The binder covers a mostly helical surface of a Roadblock/LAMTOR2 domain-containing protein from Nitrososphaera viennensis, along with nearby loop and strand residues. All structures and binding effects here are computed predictions, with no experimental measurement behind them.

Target: MHVRKTLLTKIADLREDIIFCGIATNAEIVDYYYKQDSRIPLPKDKDMKRMVLQSTLMTSMLKTNEGIVGKSKFLVIVHEDINSMLFPFKDDSVMAVTFLKFEEIEELAKDVLDLAKTHL

Starting design: MSLVDQLHAMAIKLLVLVDRTGSEVLAELFKRVIRLINRYAKRPPGDQPEDDAIQADLDDVKEQAERA

A model of the two together, with the target as the first chain:
Amino acid sequence: MHVRKTLLTKIADLREDIIFCGIATNAEIVDYYYKQDSRIPLPKDKDMKRMVLQSTLMTSMLKTNEGIVGKSKFLVIVHEDINSMLFPFKDDSVMAVTFLKFEEIEELAKDVLDLAKTHL
Amino acid sequence: MSLVDQLHAMAIKLLVLVDRTGSEVLAELFKRVIRLINRYAKRPPGDQPEDDAIQADLDDVKEQAERA
């Protein structure tokens, strides 16, 4: 899977409240974009690696049930301070988008998937 | 314990160990288990030879994790 810098910046530009987007393959970060003026600091390397492992595991476990419920499109994880959206892609890849407002979730997911389709 | 339950349990165990230790060897084993989970998800139902192959590779992962 090839990740282009313009894909991640385009995703970050979809909404002002997106603070981070990144993509990992084989449980390792391929690339990410972090908004420097974000009020939420970028996680340290150890925390980032743990989050990549967790994201990879969660999305891979969902593939086990695809024969029953169909292909998983995305997950939304809502925390007290931030939200995350995880997109399982082919070739054991997962994209994460972190954002602050729990609003227009279906629209955001569709926009990310449309951008990924043209760049991946 | 079913094959898929064993796969998920081993992946969770390895994730915790990698996070705790930072071991690159255990991280490679984690990636192997993830590939086995994905392979299991693609298998035809009731494909015993494929299940046996996945089980054998998982057993090797378990052995290597104990040595790490």

This 68-residue minibinder lays its first two helices across target L53, L57 and M61, with charged target residues such as R50, K63 and D92 around them. Each step is compared with the parent sequence, the best design so far.

## Step 1: N38W

Here N38W is examined, and predicted binding is essentially unaffected. Binder N38, in helix 2, hydrogen bonds to target D92. Tryptophan instead bonds to target S60 and rests against K63 and D92, while binder R35 gains a hydrogen bond and H8 loses one. The exchanges seem to cancel, and the parent sequence stays.

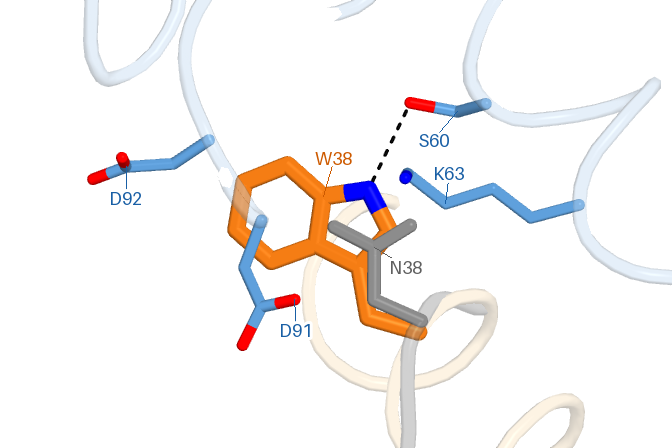
N38W near target S60, K63, D91 and D92, with the old side chain gray, the new one orange and target residues blue. The close-ups each come from a single predicted structure, whose polar contacts are dashed; the description keeps to bonds found in a majority of the models.

## Step 2: L15V/I37E/A41L

If L15V/I37E/A41L is made, binding is likely to be poorer. In the parent sequence, binder L15 touches target L53, Q54 and L57, I37 touches target S60, and A41 touches target K63. The variant has no reliable docked structure, so its contacts cannot be compared, and it is dropped.

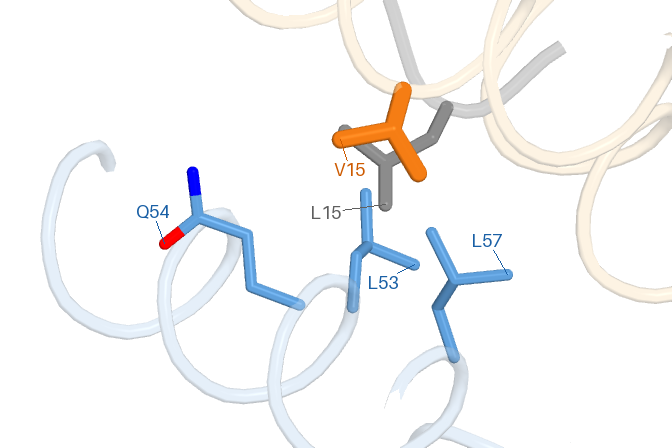
L15V beside target L53, Q54 and L57.

## Step 3: H8Y

Summary for H8Y: a neutral change in predicted binding. Like histidine, tyrosine in helix 1 lies against target M61 and T64 and hydrogen bonds to T64. It adds a bond to the M61 backbone, but neighboring binder residues both gain and lose contacts. Histidine stays.

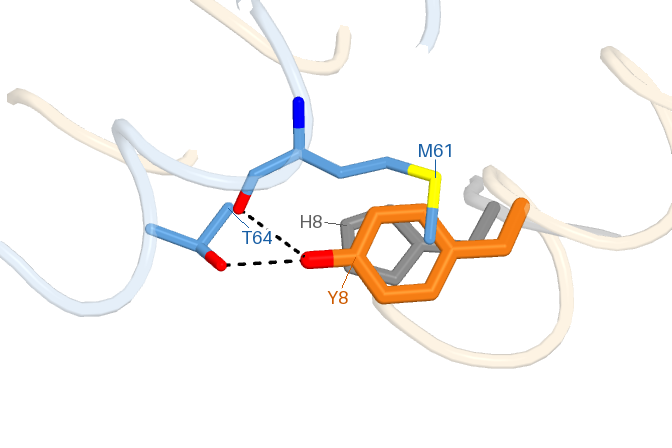
H8Y beside target M61 and T64.

## Step 4: A65V

With A65V, modelled binding is unaffected. Neither side chain at this helix 3 position makes lasting contact with the target, and the edit is not kept.

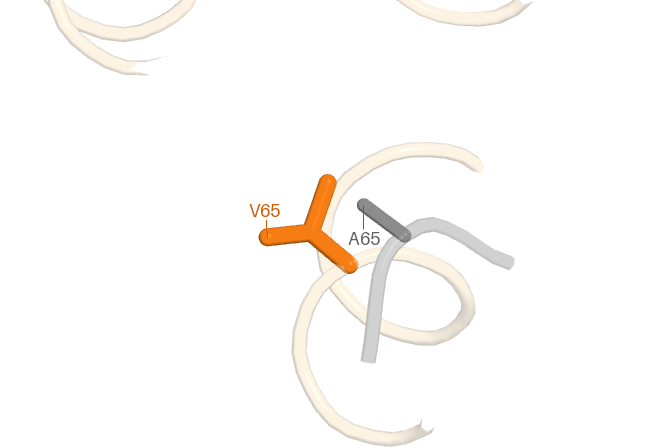
A65V, with no target residue close enough to draw.

## Step 5: H8F

If H8F is made, binding is likely to be better. Phenylalanine gives up the hydrogen bond to target T64 but still covers M61 and T64, while binder A11 and A41 gain contacts with target L57 and T64. A nonpolar ring appears to suit the methionine and the threonine's methyl group, with no need for a hydrogen bond. H8F joins the parent sequence.

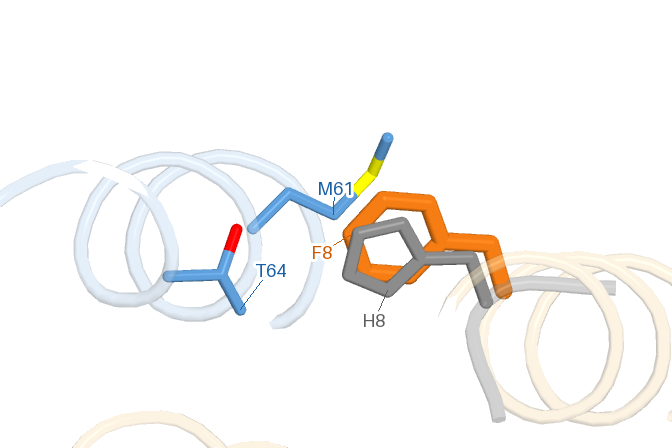
H8F beside target M61 and T64.

## Step 6: I12A/I34E/N38V

Summary for I12A/I34E/N38V: a predicted setback. Binder position 12 only grazes target L57 before and after. At 34, in helix 2, isoleucine covers target T56 and L57; glutamate leaves L57 and brings negative charge near target D92. Valine at 38 cannot make asparagine's hydrogen bonds to target S60 and D92. Either loss could contribute, and the set is discarded.

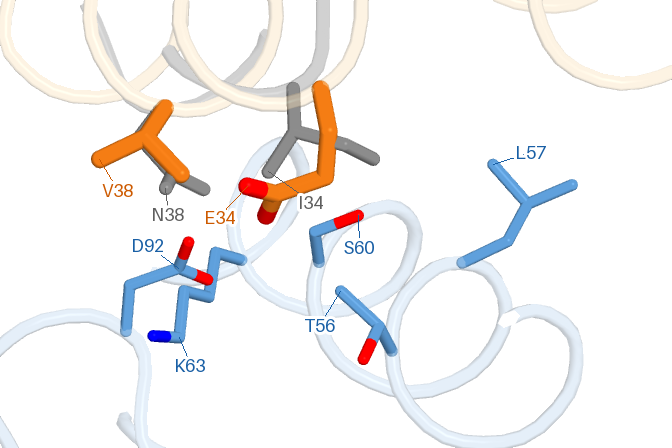
I34E and N38V near target T56, L57, S60, K63 and D92.

## Step 7: V4T/L15R/D19E

Here V4T/L15R/D19E is examined, and predicted binding is greatly diminished. In the parent's helix 1, V4 touches target T64, L15 covers target L53 and L57, and D19 forms a salt bridge with target R50. The variant cannot be placed with confidence and is dropped. Arginine among leucines is a plausible problem, but it is not tested alone.

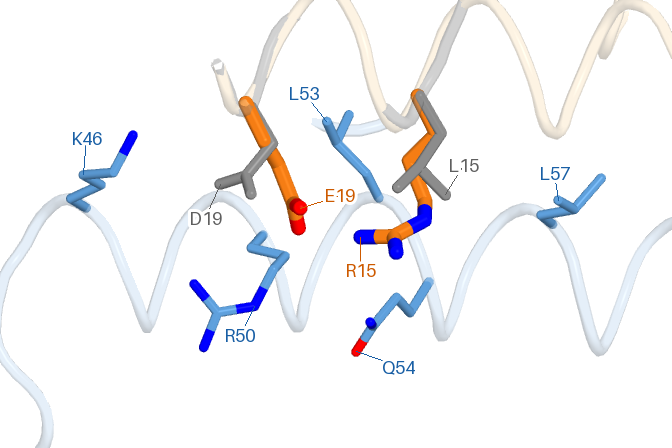
L15R and D19E laid onto the earlier design's pose, near target K46, R50, L53, Q54 and L57.

## Step 8: I34L

If I34L is made, binding is likely to be much poorer. Binder I34 sits on target T56 and L57, whereas the leucine variant finds no dependable pose. The two side chains differ only in branching, which suggests that shape matters here. Isoleucine stays.

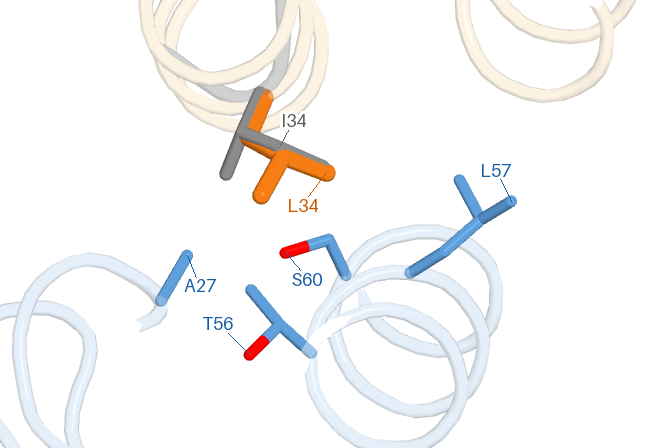
I34L laid onto the earlier design's pose, near target A27, T56, L57 and S60.

## Step 9: D5M

Summary for D5M: a predicted improvement. Neither residue at this helix 1 position has a stable target contact, so the interface does not explain the gain. Methionine generally favors helices more than aspartate does, which may help. The edit is carried forward.

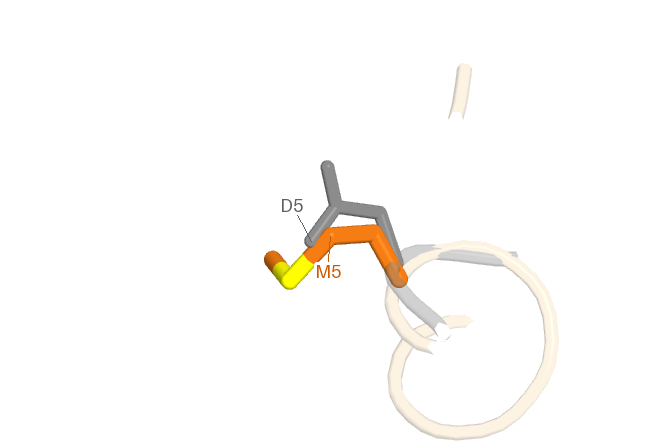
D5M, with no target residue close enough to draw.

## Step 10: F8S

With F8S, modelled binding is sharply diminished. Serine still touches target M61 but loses T64. Histidine, tyrosine and phenylalanine all reach both, so a ring's bulk seems necessary to span them. F8 stays.

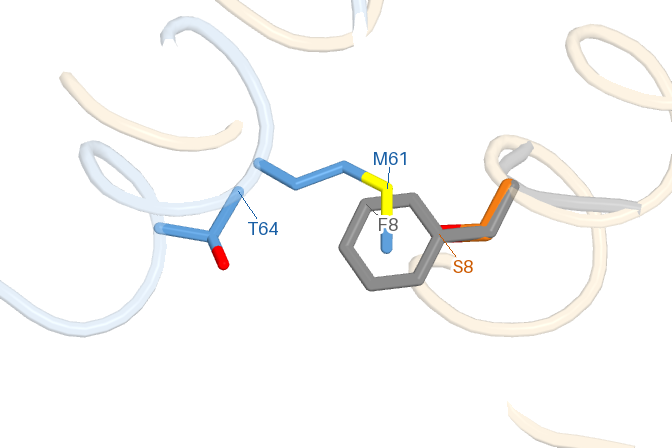
F8S beside target M61 and T64.

## Step 11: I34L

If I34L is made in the parent sequence that now carries M5, binding is likely to be much poorer. This time leucine is modelled against target T56 and L57, like isoleucine, while binder F30 loses target A27. That difference hardly explains so large a drop, but the repeat supports a strict shape preference. I34 is retained.

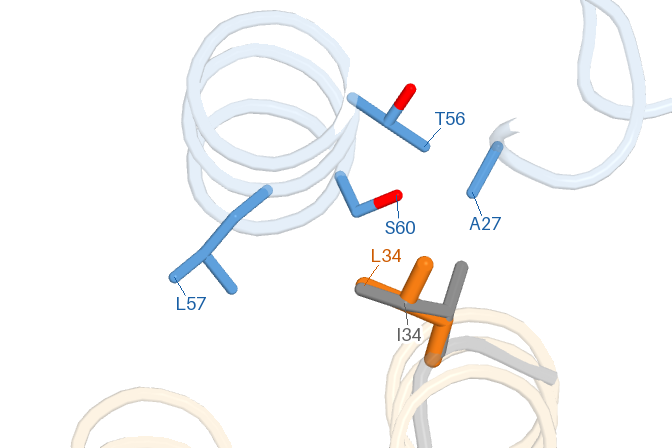
I34L near target A27, T56, L57 and S60.

## Step 12: A27L

Summary for binder A27L: an improvement in predicted binding. Alanine in helix 2 makes no lasting target contact, while leucine just reaches target L53. It may extend the nonpolar interface, though such a light touch is weak evidence. L27 enters the parent sequence.

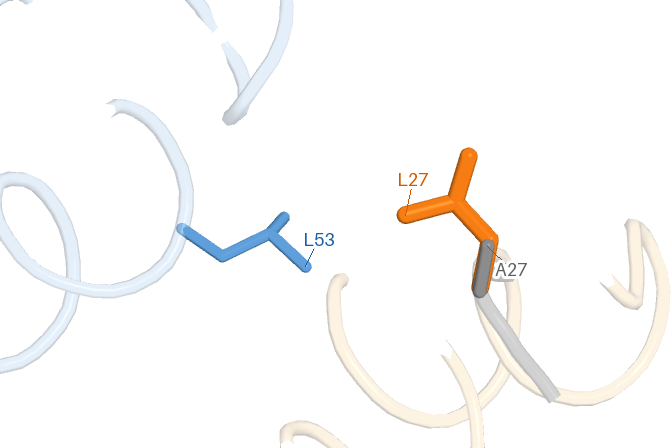
A27L beside target L53.

## Step 13: I37M/Y40L/A41V

Here I37M/Y40L/A41V is examined, and predicted binding is greatly diminished. In helix 2, methionine extends the contact of position 37 from target S60 to L57 and M61, and valine keeps alanine's partners, target K63 and T64. Leucine at 40 loses tyrosine's contact with target T64. That loss or crowding could be responsible; added contacts do not guarantee a better fit. None is kept.

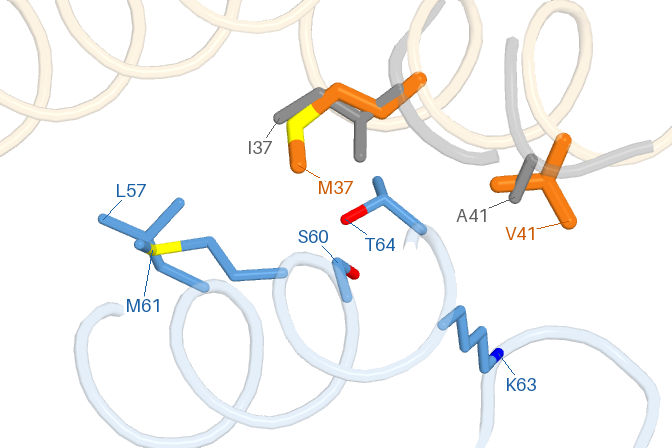
I37M and A41V near target L57, S60, M61, K63 and T64.

## Step 14: N38E

If N38E is made, binding is likely to be poorer. Glutamate hydrogen bonds to target S60 and forms a salt bridge with target K63, but loses asparagine's bond to target D92. Since neutral tryptophan is tolerated, negative charge near D92 is a likely cost. N38 stays.

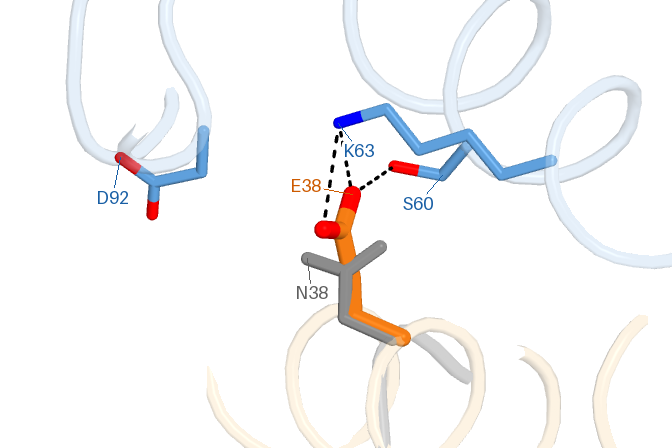
N38E near target S60, K63 and D92.

## Step 15: D52N

Summary for D52N: a neutral change in the prediction. The edit removes a charge from helix 3, where neither residue engages the target, and it is not adopted.

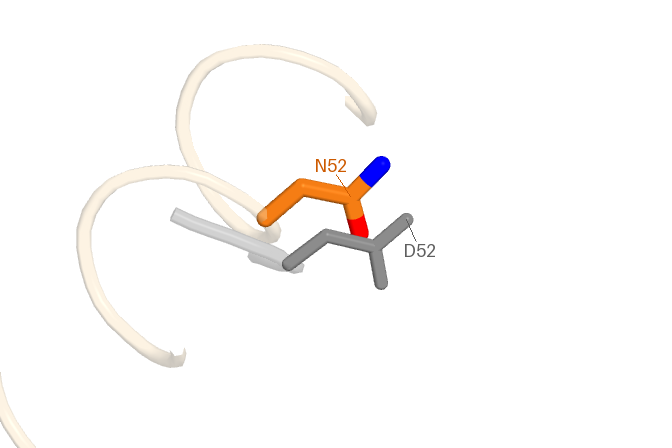
D52N, with no target residue close enough to draw.

## Step 16: Y40F

With Y40F, modelled binding is about the same. Both rings lean on target T64, so the tyrosine hydroxyl appears dispensable. The parent sequence keeps Y40.

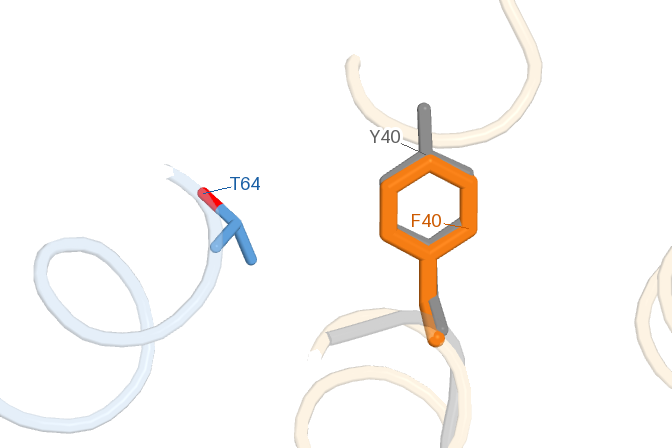
Y40F beside target T64.

## Step 17: I12W/V25E/P44A

If I12W/V25E/P44A is made, binding is likely to be better. In helix 1, I12 only brushes target L57, whereas tryptophan lays its broad side chain against it. Binder positions 25, in helix 2, and 44, in a loop, make no steady target contact before or after. The new packing is a reasonable explanation, but no edit is isolated. All three are carried forward.

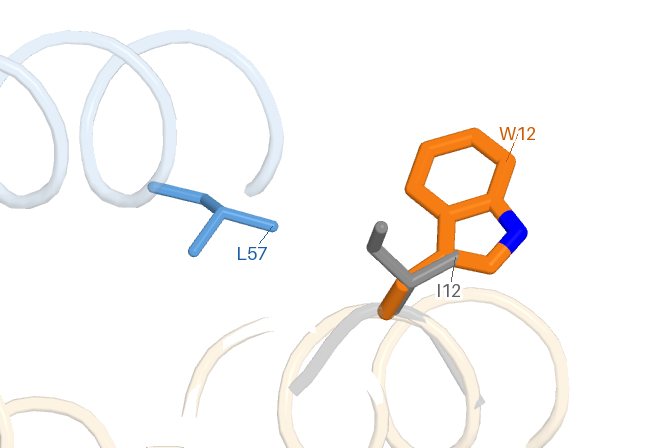
I12W beside target L57.

## Step 18: L27E/I34V/Y40L

Summary for L27E/I34V/Y40L: a large predicted setback. Glutamate at binder 27 trades a light touch on target L53 for a salt bridge with target K49, but also approaches the like charge of target E28. The shorter valine at 34 keeps target T56 and loses L57, and leucine at 40 again loses target T64. Any of these could contribute, and the parent sequence stands.

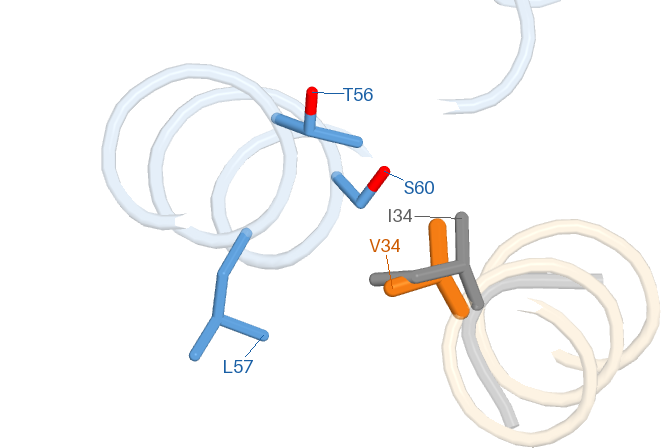
I34V near target T56, L57 and S60.

## Step 19: A11H/L15I/I34S

Here A11H/L15I/I34S is examined, and predicted binding is greatly diminished. Histidine at binder 11 keeps alanine's contact with target L57, and isoleucine at 15 adds L57 to target L53 and Q54. Serine at 34 loses target L57 and scarcely reaches T56, while the contacts of binder N38 and A41 shift. Lost packing at 34 fits the earlier steps, though it is not isolated. The set is dropped.

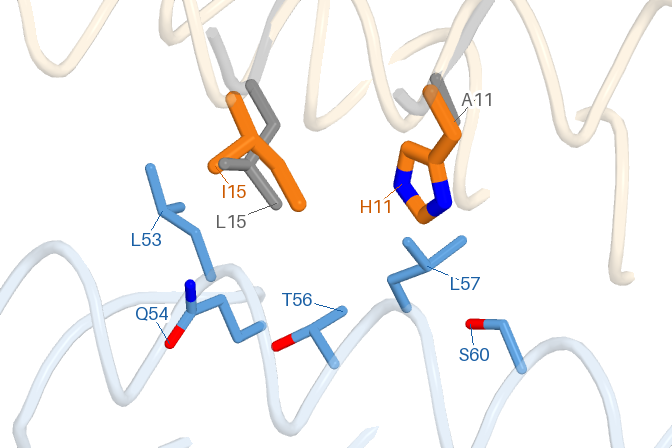
L15I and A11H near target L53, Q54, T56, L57 and S60.

## The resulting design

The best design comes from step 17 and carries D5M/H8F/I12W/V25E/A27L/P44A. It is predicted to bind far better than the start, with a confidently modelled interface.

Final design: MSLVMQLFAMAWKLLVLVDRTGSEELLELFKRVIRLINRYAKRAPGDQPEDDAIQADLDDVKEQAERA

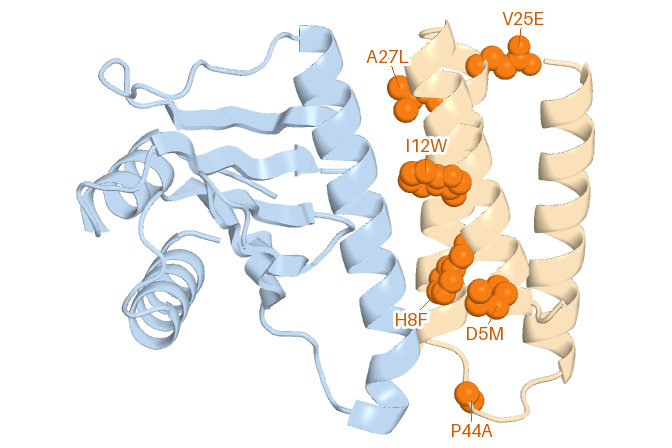
The whole final complex, with the target pale blue, the binder pale orange and side chains that differ from the start as orange spheres.

## What this target wants

The predictions favor well-fitted nonpolar side chains along the target helix from L53 to T64. Binder position 8 needs a ring over target M61 and T64, with phenylalanine the best tried. Position 34 favors isoleucine on target T56 and L57: every variant replacing it fares worse, even with leucine alone. Leucine is preferred to alanine at 27, and either tyrosine or phenylalanine serves at 40. Binder A11, W12, L15, V18, F30, I37 and A41 fill out the modelled packing, though none is tested singly.

At the edges, the model pairs binder D19 with target R50 and binder K31 with target E28, and favors a neutral hydrogen-bonding residue at 38. Methionine at 5 helps without a steady contact. The predictions argue against shrinking 8, reshaping 34 or placing an acid near target D92, and an added salt bridge or hydrogen bond is no assurance of a gain.